Scientist: The surface covered by this binder is mostly helical, with a short loop beside it. The target is a DUF2188 family protein from a Chitinophaga species, with this sequence: MPWYNGDYPPSYKNKPVKVRNKAVEIANALLAEGMPEGVAIATGLKRARETFSNKNANKSRKKPLSTKRSRAKSDDEDSHV

The binder is a nanobody, which starts as: QVQLVESGGGLVQAGGSLRLSCGASGTISDLDATGWYRQASGKQRELVASIFINGATTYADSVKGRFTISRDNAKNTVYLQMNSLKPEDTAVYYCKALSTGGIRAKSYWGQGTQVTVSS

Co-folded model of the target and the binder:
């Protein structure tokens, strides 16, 4: 059964919102291609995780921000690239 | 970008067999689903068969036991083997591929190939 309007399969409950929304999109598309629901749910999650697991390969500028504060918010912040 | 080209359509007598091929410019093994749809004159396009990235297949009830979908990754090709053909199988057959790896799911369609089954 397809999921709309923010709905999702129970197994997606504890997934990050970006992963969950992508997984629902994929699962709905697979259901439209005739995939059985259980397989579509599992495949949708797997593919969604793969989609977002490569985000660190894009060289995110900041990974942790534990003790280092971002640069002070002042007019000078704009001087950087 | 994926481009799909169907081939293998034609005229065949009822009870006969035909094999459709769908060749892809991209790697088909990376597509989440590839399948065949058909549209008879004056009717809605309907799913015939799909093969998924994990190898699972599905079929419309009207073709189960007569049609077989398969994939050859080395040839970048998906096949539809159609046996025991009936006049009601007459339609334009379209290859469709689904990719979900981008920002949004994306479907690709071939141009279609005519299958005509004479009585």
């Amino acid at each position: 059964m397809p999921w709309y309007n923010g709905d999702y399969p129970p197994s997606y409950k504890n997934k990050p919102v970006k992963v969950r929304n992508k997984a629902v999109e994929i699962a709905n598309a697979l259901l439209a291609e005739g995939m059985p629901e259980g397989v579509a749910i599992a495949t949708g999650l797997k593919r969604a995780r793969e989609t977002f697991s490569n985000k660190n390969a894009n060289k995110s500028r900041k990974k942790p921000l534990s003790t280092k504060r971002s640069r002070a918010k002042s007019d000078d912040e704009d001087s950087h690239v | 970008q994926v481009q799909l080209v169907e081939s293998g359509g034609g005229l065949v007598q009822a009870g006969g067999s035909l094999r459709l091929s769908c060749g892809a410019s991209g790697t088909i093994s990376d597509l989440d689903a590839t399948g065949w749809y058909r549209q008879a004159s004056g009717k809605q396009r309907e799913l015939v068969a799909s093969i998924f990235i994990n190898g699972a297949t599905t079929y419309a009830d009207s073709v189960k036991g007569r049609f077989t979908i398969s994939r050859d990754n080395a040839k970048n090709t998906v096949y539809l083997q159609m046996n025991s053909l009936k006049p009601e199988d007459t339609a334009v057959y379209y290859c469709k591929a689904l990719s979900t790896g981008g920002i949004r799911a994306k479907s690709y369609w071939g141009q279609g190939t005519q299958v005509t089954v004479s009585s």

What meets what at the outset?

Colleague: Numbering runs sequentially along each chain, with no antibody scheme. The binder's CDR3 lies along the target's K22, E25, I26 and A29. The binder's A33, Y37, S50, F52 and K96 gather around target E33, and its D32 pairs with target R47. All structures and binding outcomes here are computational estimates, and none has been measured.

Scientist: What is the expected outcome of the binder mutations D32S/A105G?

Colleague: Binding is predicted to diminish. D32 in CDR1 forms a salt bridge with target R47, while A105 in CDR3 packs against target E25 and hydrogen bonds to it through the backbone. The mutant cannot be placed reliably. Losing the charge or loosening the loop could be responsible.

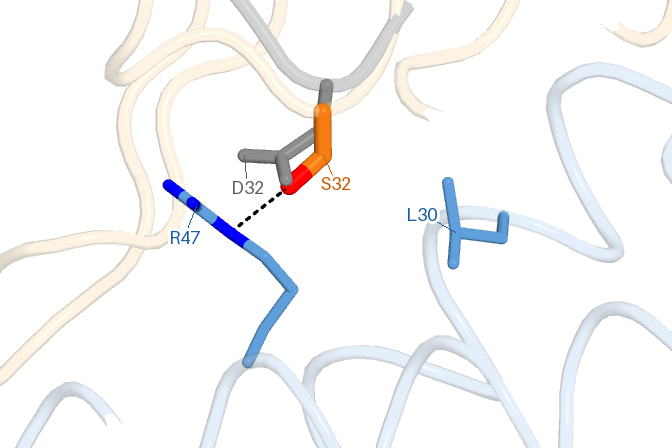
D32S near target L30 and R47, with the old side chain gray, the new one orange and target residues blue. Each close-up shows one of several predicted models, with close polar atoms joined by dashes; the discussion ignores those that don't recur across predictions.

Scientist: Is binding lost with R104K?

Colleague: No, it is predicted to be preserved. R104 in CDR3 only grazes target K22 and E25, and lysine still brushes E25. Swapping positive side chains at the fringe seems to matter little. The starting design stays as the incumbent, the best so far.

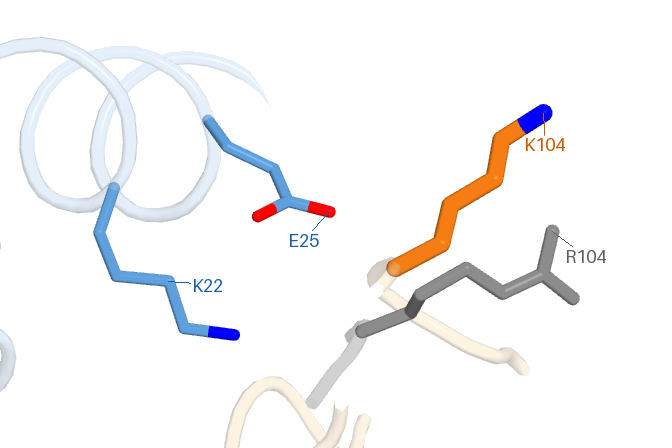
R104K beside target K22 and E25.

Scientist: Does K96Y/A105K leave affinity intact?

Colleague: No, predicted affinity drops. K96 in CDR3 packs against target E33 and forms a salt bridge that tyrosine cannot make. Lysine at 105 might suit target E25, but no dependable pose emerges to show it. The missing salt bridge is a plausible cause, though the mutations cannot be separated.

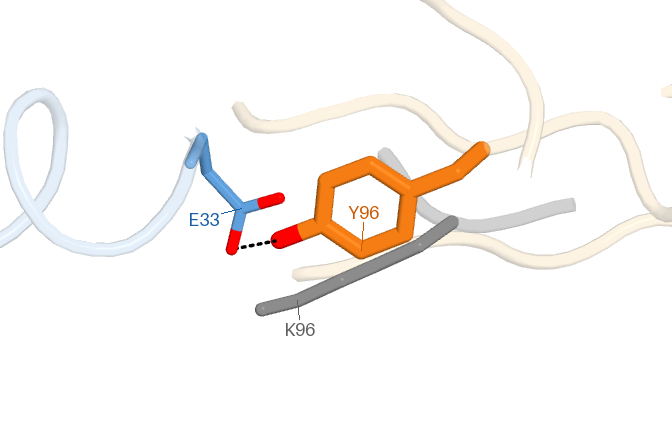
K96Y beside target E33.

Scientist: How would you characterise the effect of F52W?

Colleague: Unfavourable: modelled binding suffers. F52 in CDR2 rests against target L30, E33 and M35, a largely greasy patch suited to a phenyl ring. With tryptophan, the binder's placement becomes uncertain. I infer that the larger ring fits poorly.

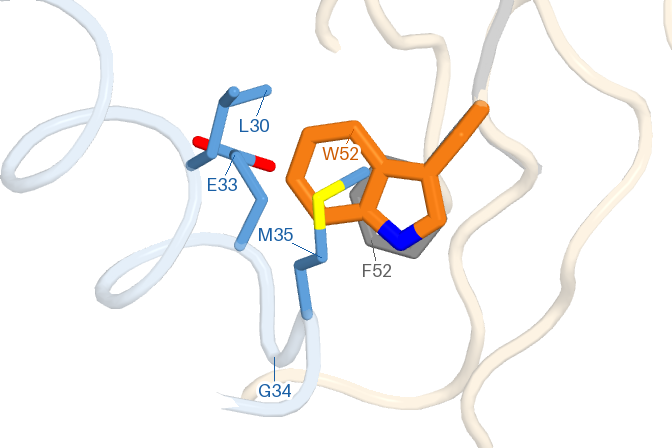
F52W laid onto the incumbent's pose, with target L30, E33, G34 and M35.

Scientist: What should we expect from G102W/A105G?

Colleague: Binding is predicted to weaken. G102 in CDR3 hydrogen bonds to target K22 through its backbone, and A105 touches target E25. The mutant has no convincing bound arrangement. Tryptophan may disturb a loop shape that glycine allows, but A105G appears in an earlier setback too, so either could be responsible.

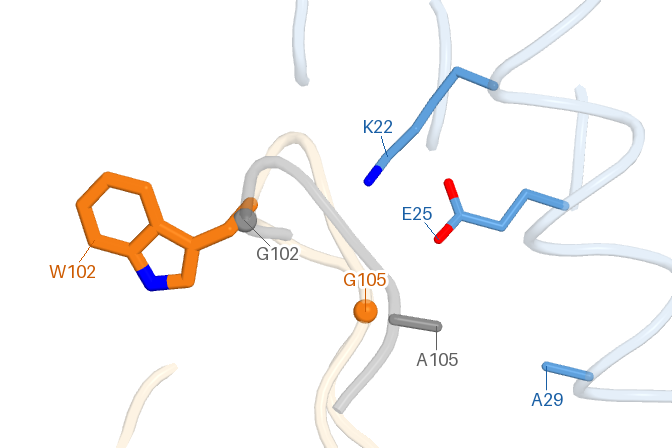
G102W/A105G laid onto the incumbent's pose, with target K22, E25 and A29.

Scientist: Does F52L cost any binding?

Colleague: Yes, predicted binding declines. Leucine is hydrophobic like the ring it replaces against target L30, E33 and M35, yet the complex is no longer modelled with confidence. Taken with tryptophan, this suggests that the patch needs a particular size and shape.

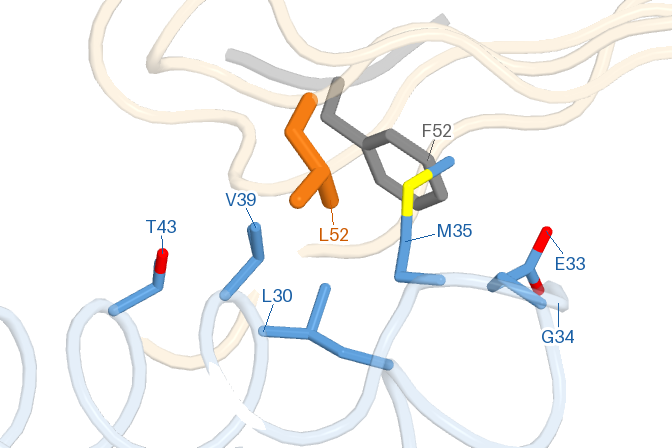
F52L among target L30, E33, M35 and their neighbours.

Scientist: Does affinity survive L98D?

Colleague: No, it is expected to fall. L98 in CDR3 covers target A29, and with aspartate no clear pose is found. A carboxylate is probably a poor partner for that methyl group, especially with the target's acidic E33 nearby.

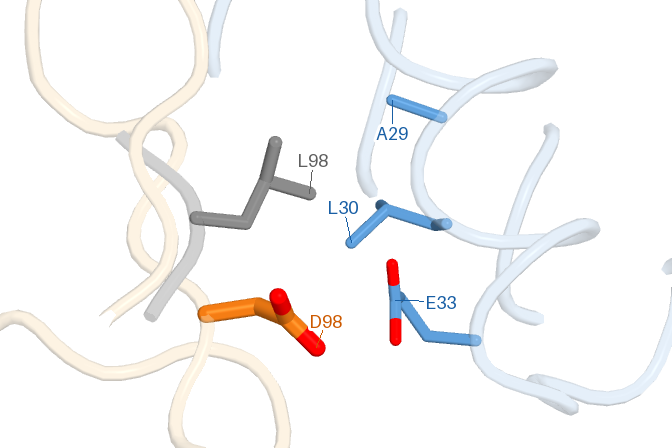
L98D near target A29, L30 and E33.

Scientist: What effect does I53R have on binding?

Colleague: A very favourable one: predicted binding improves greatly. I53 in CDR2 has no consistent contact with the target. Arginine sits close to target R47, a like charge that would ordinarily repel it, so the contacts do not explain the gain. This design becomes the incumbent.

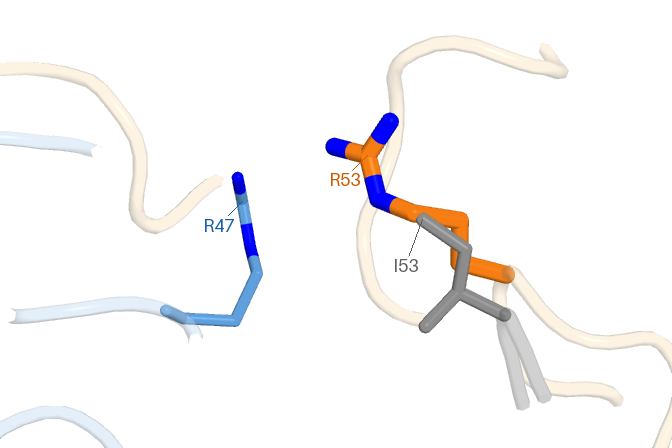
I53R near target R47.

Scientist: What is the likely outcome of A33F on that background?

Colleague: Binding is predicted to be much weaker. The binder's A33 in CDR1 packs against the target's E33. Phenylalanine does too, but binder S50 loses its hydrogen bond to the E33 backbone, K96 stops packing on E33, and T58 no longer rests on target G34. The bulky ring seems to crowd its neighbours out.

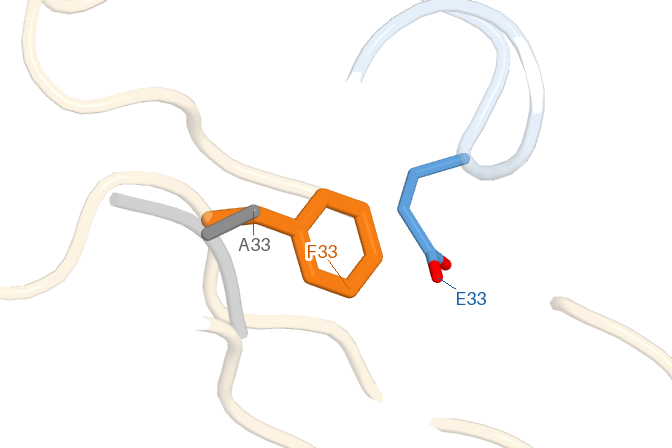
A33F against target E33.

Scientist: Is binding lost with N54S/A105I?

Colleague: No, the prediction is a gain. Position 54 in CDR2 has no lasting target contact with either residue. I105 gives up alanine's backbone hydrogen bond to target E25 but packs across E25, I26 and A29. Binder T100 trades its backbone bond to target K22 for a hydrogen bond to R47, and F52 loses touch with target L30. Broader hydrophobic coverage of the helix may be the benefit, though N54S could contribute. Both mutations join I53R in the incumbent.

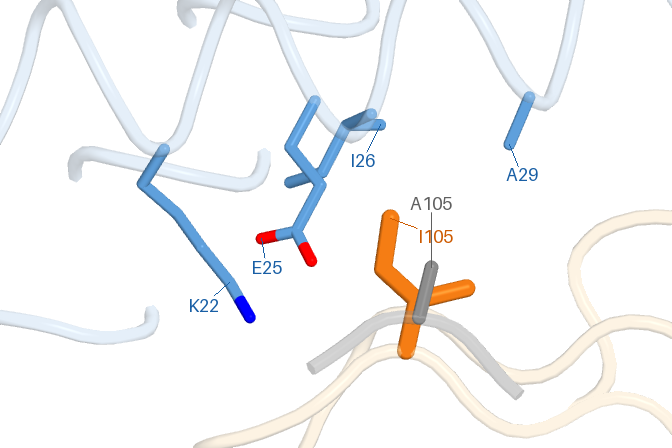
A105I beside target K22, E25, I26 and A29.

Scientist: Does S50N/I105L leave affinity intact?

Colleague: Yes, computed affinity is about the same. Asparagine at 50 in CDR2 keeps serine's hydrogen bond to the backbone of target E33 and adds one to its side chain. Leucine at 105 holds target E25 and I26 but misses A29, and the binder's framework L47 loses contact with E33. Gains and losses may cancel, and the incumbent stands.

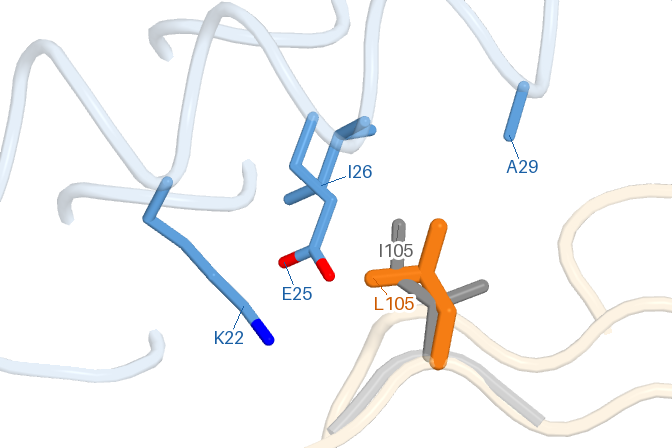
I105L beside target K22, E25, I26 and A29.

Scientist: How would you describe the effect of F52L/I103R?

Colleague: Strongly unfavourable: modelled binding suffers badly. F52 at this stage touches target E33, G34 and M35, whereas leucine retains only M35. In CDR3, I103's backbone bond to target K22 gives way to arginine's glancing contact with K22 and E25. The binder shifts, and its A33 and S50 lose their hold on E33. New contacts from binder D32, T58 and T100 to target R47, M35 and K22, respectively, apparently cannot compensate. F52L is unfavourable alone in the starting design, so I103R's share is unclear.

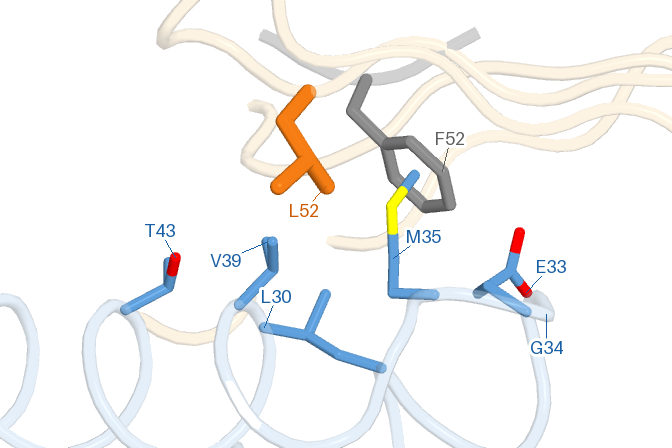
F52L with target E33, G34, M35 and surrounding residues.

Scientist: What is the expected outcome of A56L/T100V?

Colleague: Binding is predicted to improve. A56 in CDR2 has no stable target contact, while leucine just reaches target M35 and P36. In CDR3, valine keeps threonine's packing on target I26 and replaces its hydrogen bond to R47 with packing. Binder F52 also regains target L30. Valine is shaped like threonine but nonpolar, which may suit I26 and the hydrocarbon stem of R47, although neither mutation can be credited alone. Both enter the incumbent.

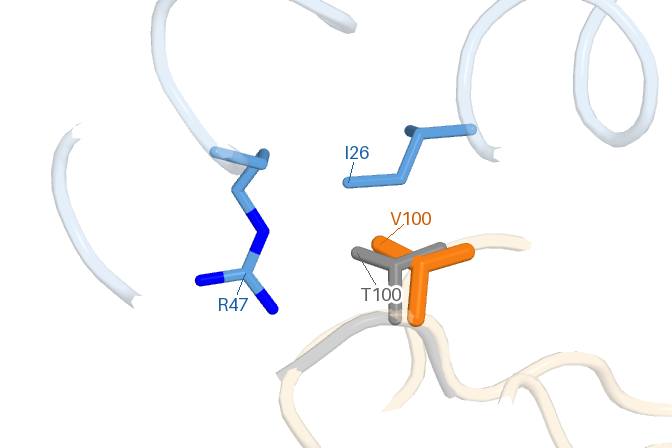
T100V beside target I26 and R47.

Scientist: Is binding lost with D32F/K96Y?

Colleague: Yes, predicted binding declines sharply. These mutations remove the charges that pair binder D32 with target R47 and binder K96 with target E33, and no trustworthy pose remains. Aromatic rings cannot form salt bridges, a likely explanation, though the separate costs are unknown.

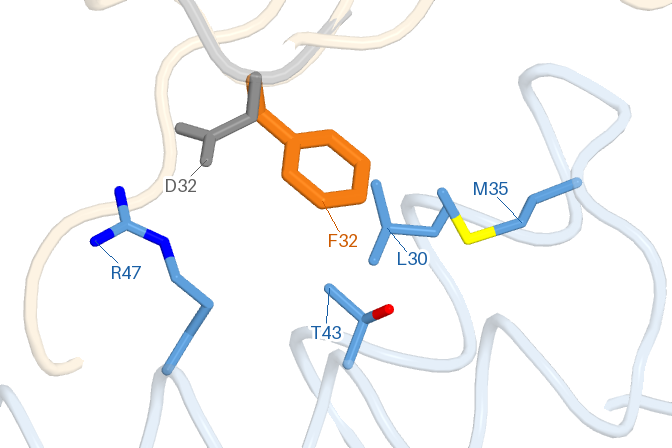
D32F laid onto the incumbent's pose, with target L30, M35, T43 and R47.

Scientist: Does affinity hold up with V100Y?

Colleague: No, it is predicted to drop steeply. Tyrosine keeps valine's contacts with target I26 and R47 and adds L30, while binder L56 settles against target M35. However, binder A33 parts from target E33, and F52 from target G34. The large ring seems to make its contacts at the expense of the fit elsewhere.

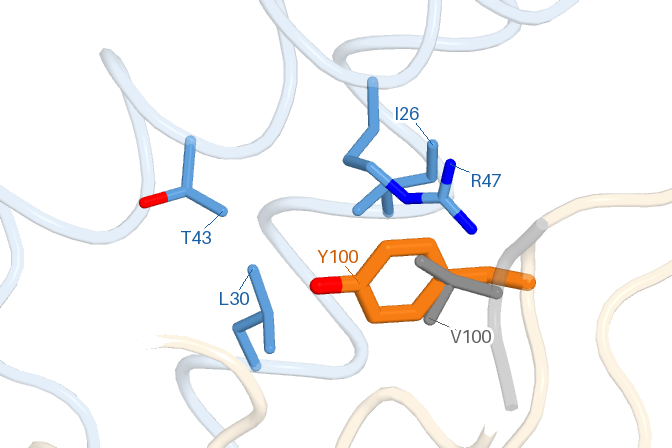
V100Y among target I26, L30, T43 and R47.

Scientist: And how would you characterise V100L?

Colleague: Unfavourable: computed binding suffers, though less than with tyrosine. Leucine keeps target I26 and reaches L30 but lets go of R47. Binder L98 gains target E33, while A33 loses it and I105 loses target A29. Both larger residues disturb neighbouring contacts, suggesting that room here is limited.

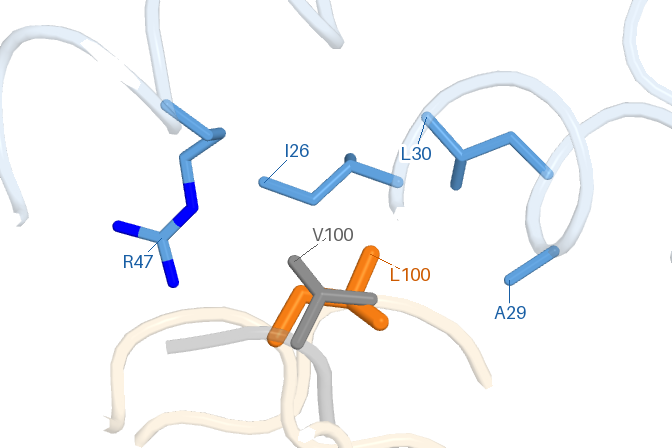
V100L among target I26, A29, L30 and R47.

Scientist: What do you expect from F52P/G102A?

Colleague: Binding is expected to diminish greatly. The incumbent's F52 spans target L30, E33, G34 and M35, and the backbone of G102 bonds to target K22. The mutant's position on the target is unresolved. Proline lacks the aromatic face and constrains the backbone, while alanine may restrict CDR3, so either could contribute.

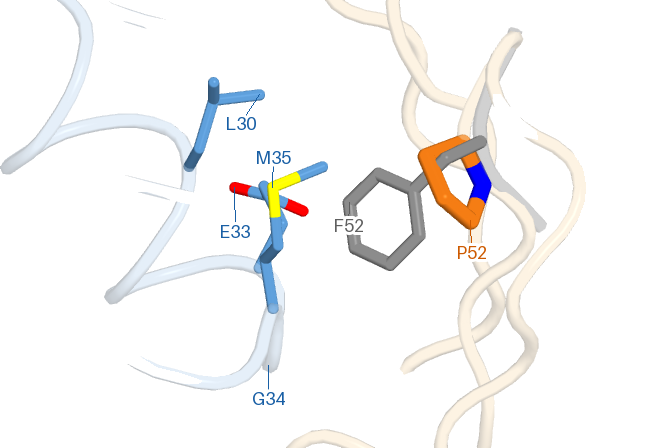
F52P laid onto the incumbent's pose, with target L30, E33, G34 and M35.

Scientist: Which design is best overall?

Colleague: The incumbent carrying I53R/N54S/A56L/T100V/A105I. It has a confidently modelled interface and is predicted to bind far better than the start. Its sequence is: QVQLVESGGGLVQAGGSLRLSCGASGTISDLDATGWYRQASGKQRELVASIFRSGLTTYADSVKGRFTISRDNAKNTVYLQMNSLKPEDTAVYYCKALSVGGIRIKSYWGQGTQVTVSS

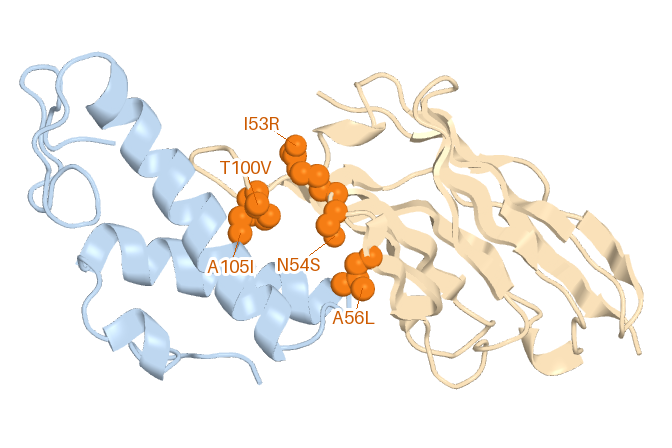
The whole final complex, with the target pale blue, the binder pale orange and side chains that differ from the start as orange spheres.

Scientist: What does this target want from a binder?

Colleague: The predictions favour a close fit around target E33: a small residue at binder position 33, hydrogen bond donors at 37 and 50, and lysine at 96. Next to these, they favour phenylalanine at 52 against target L30, G34 and M35. Target R47 is best met in these designs by aspartate at 32, with arginine at 53 bringing a large but unexplained predicted benefit.

Along the target helix, the preference is for well-sized hydrophobic side chains: leucine at 98 over A29, compact valine at 100 against I26, and isoleucine, or perhaps leucine, at 105 across E25 and I26. Binder G102 and I103 hold target K22 through their backbones. The evidence for positions 32, 96, 102, 103 and 105 comes only from paired mutations, so it is less certain.

The predictions argue against bulk at 33 or 100, an acid at 98, replacing F52, and removing the salt bridges. Extra contact at one position is of little use if it unsettles the fit around target E33.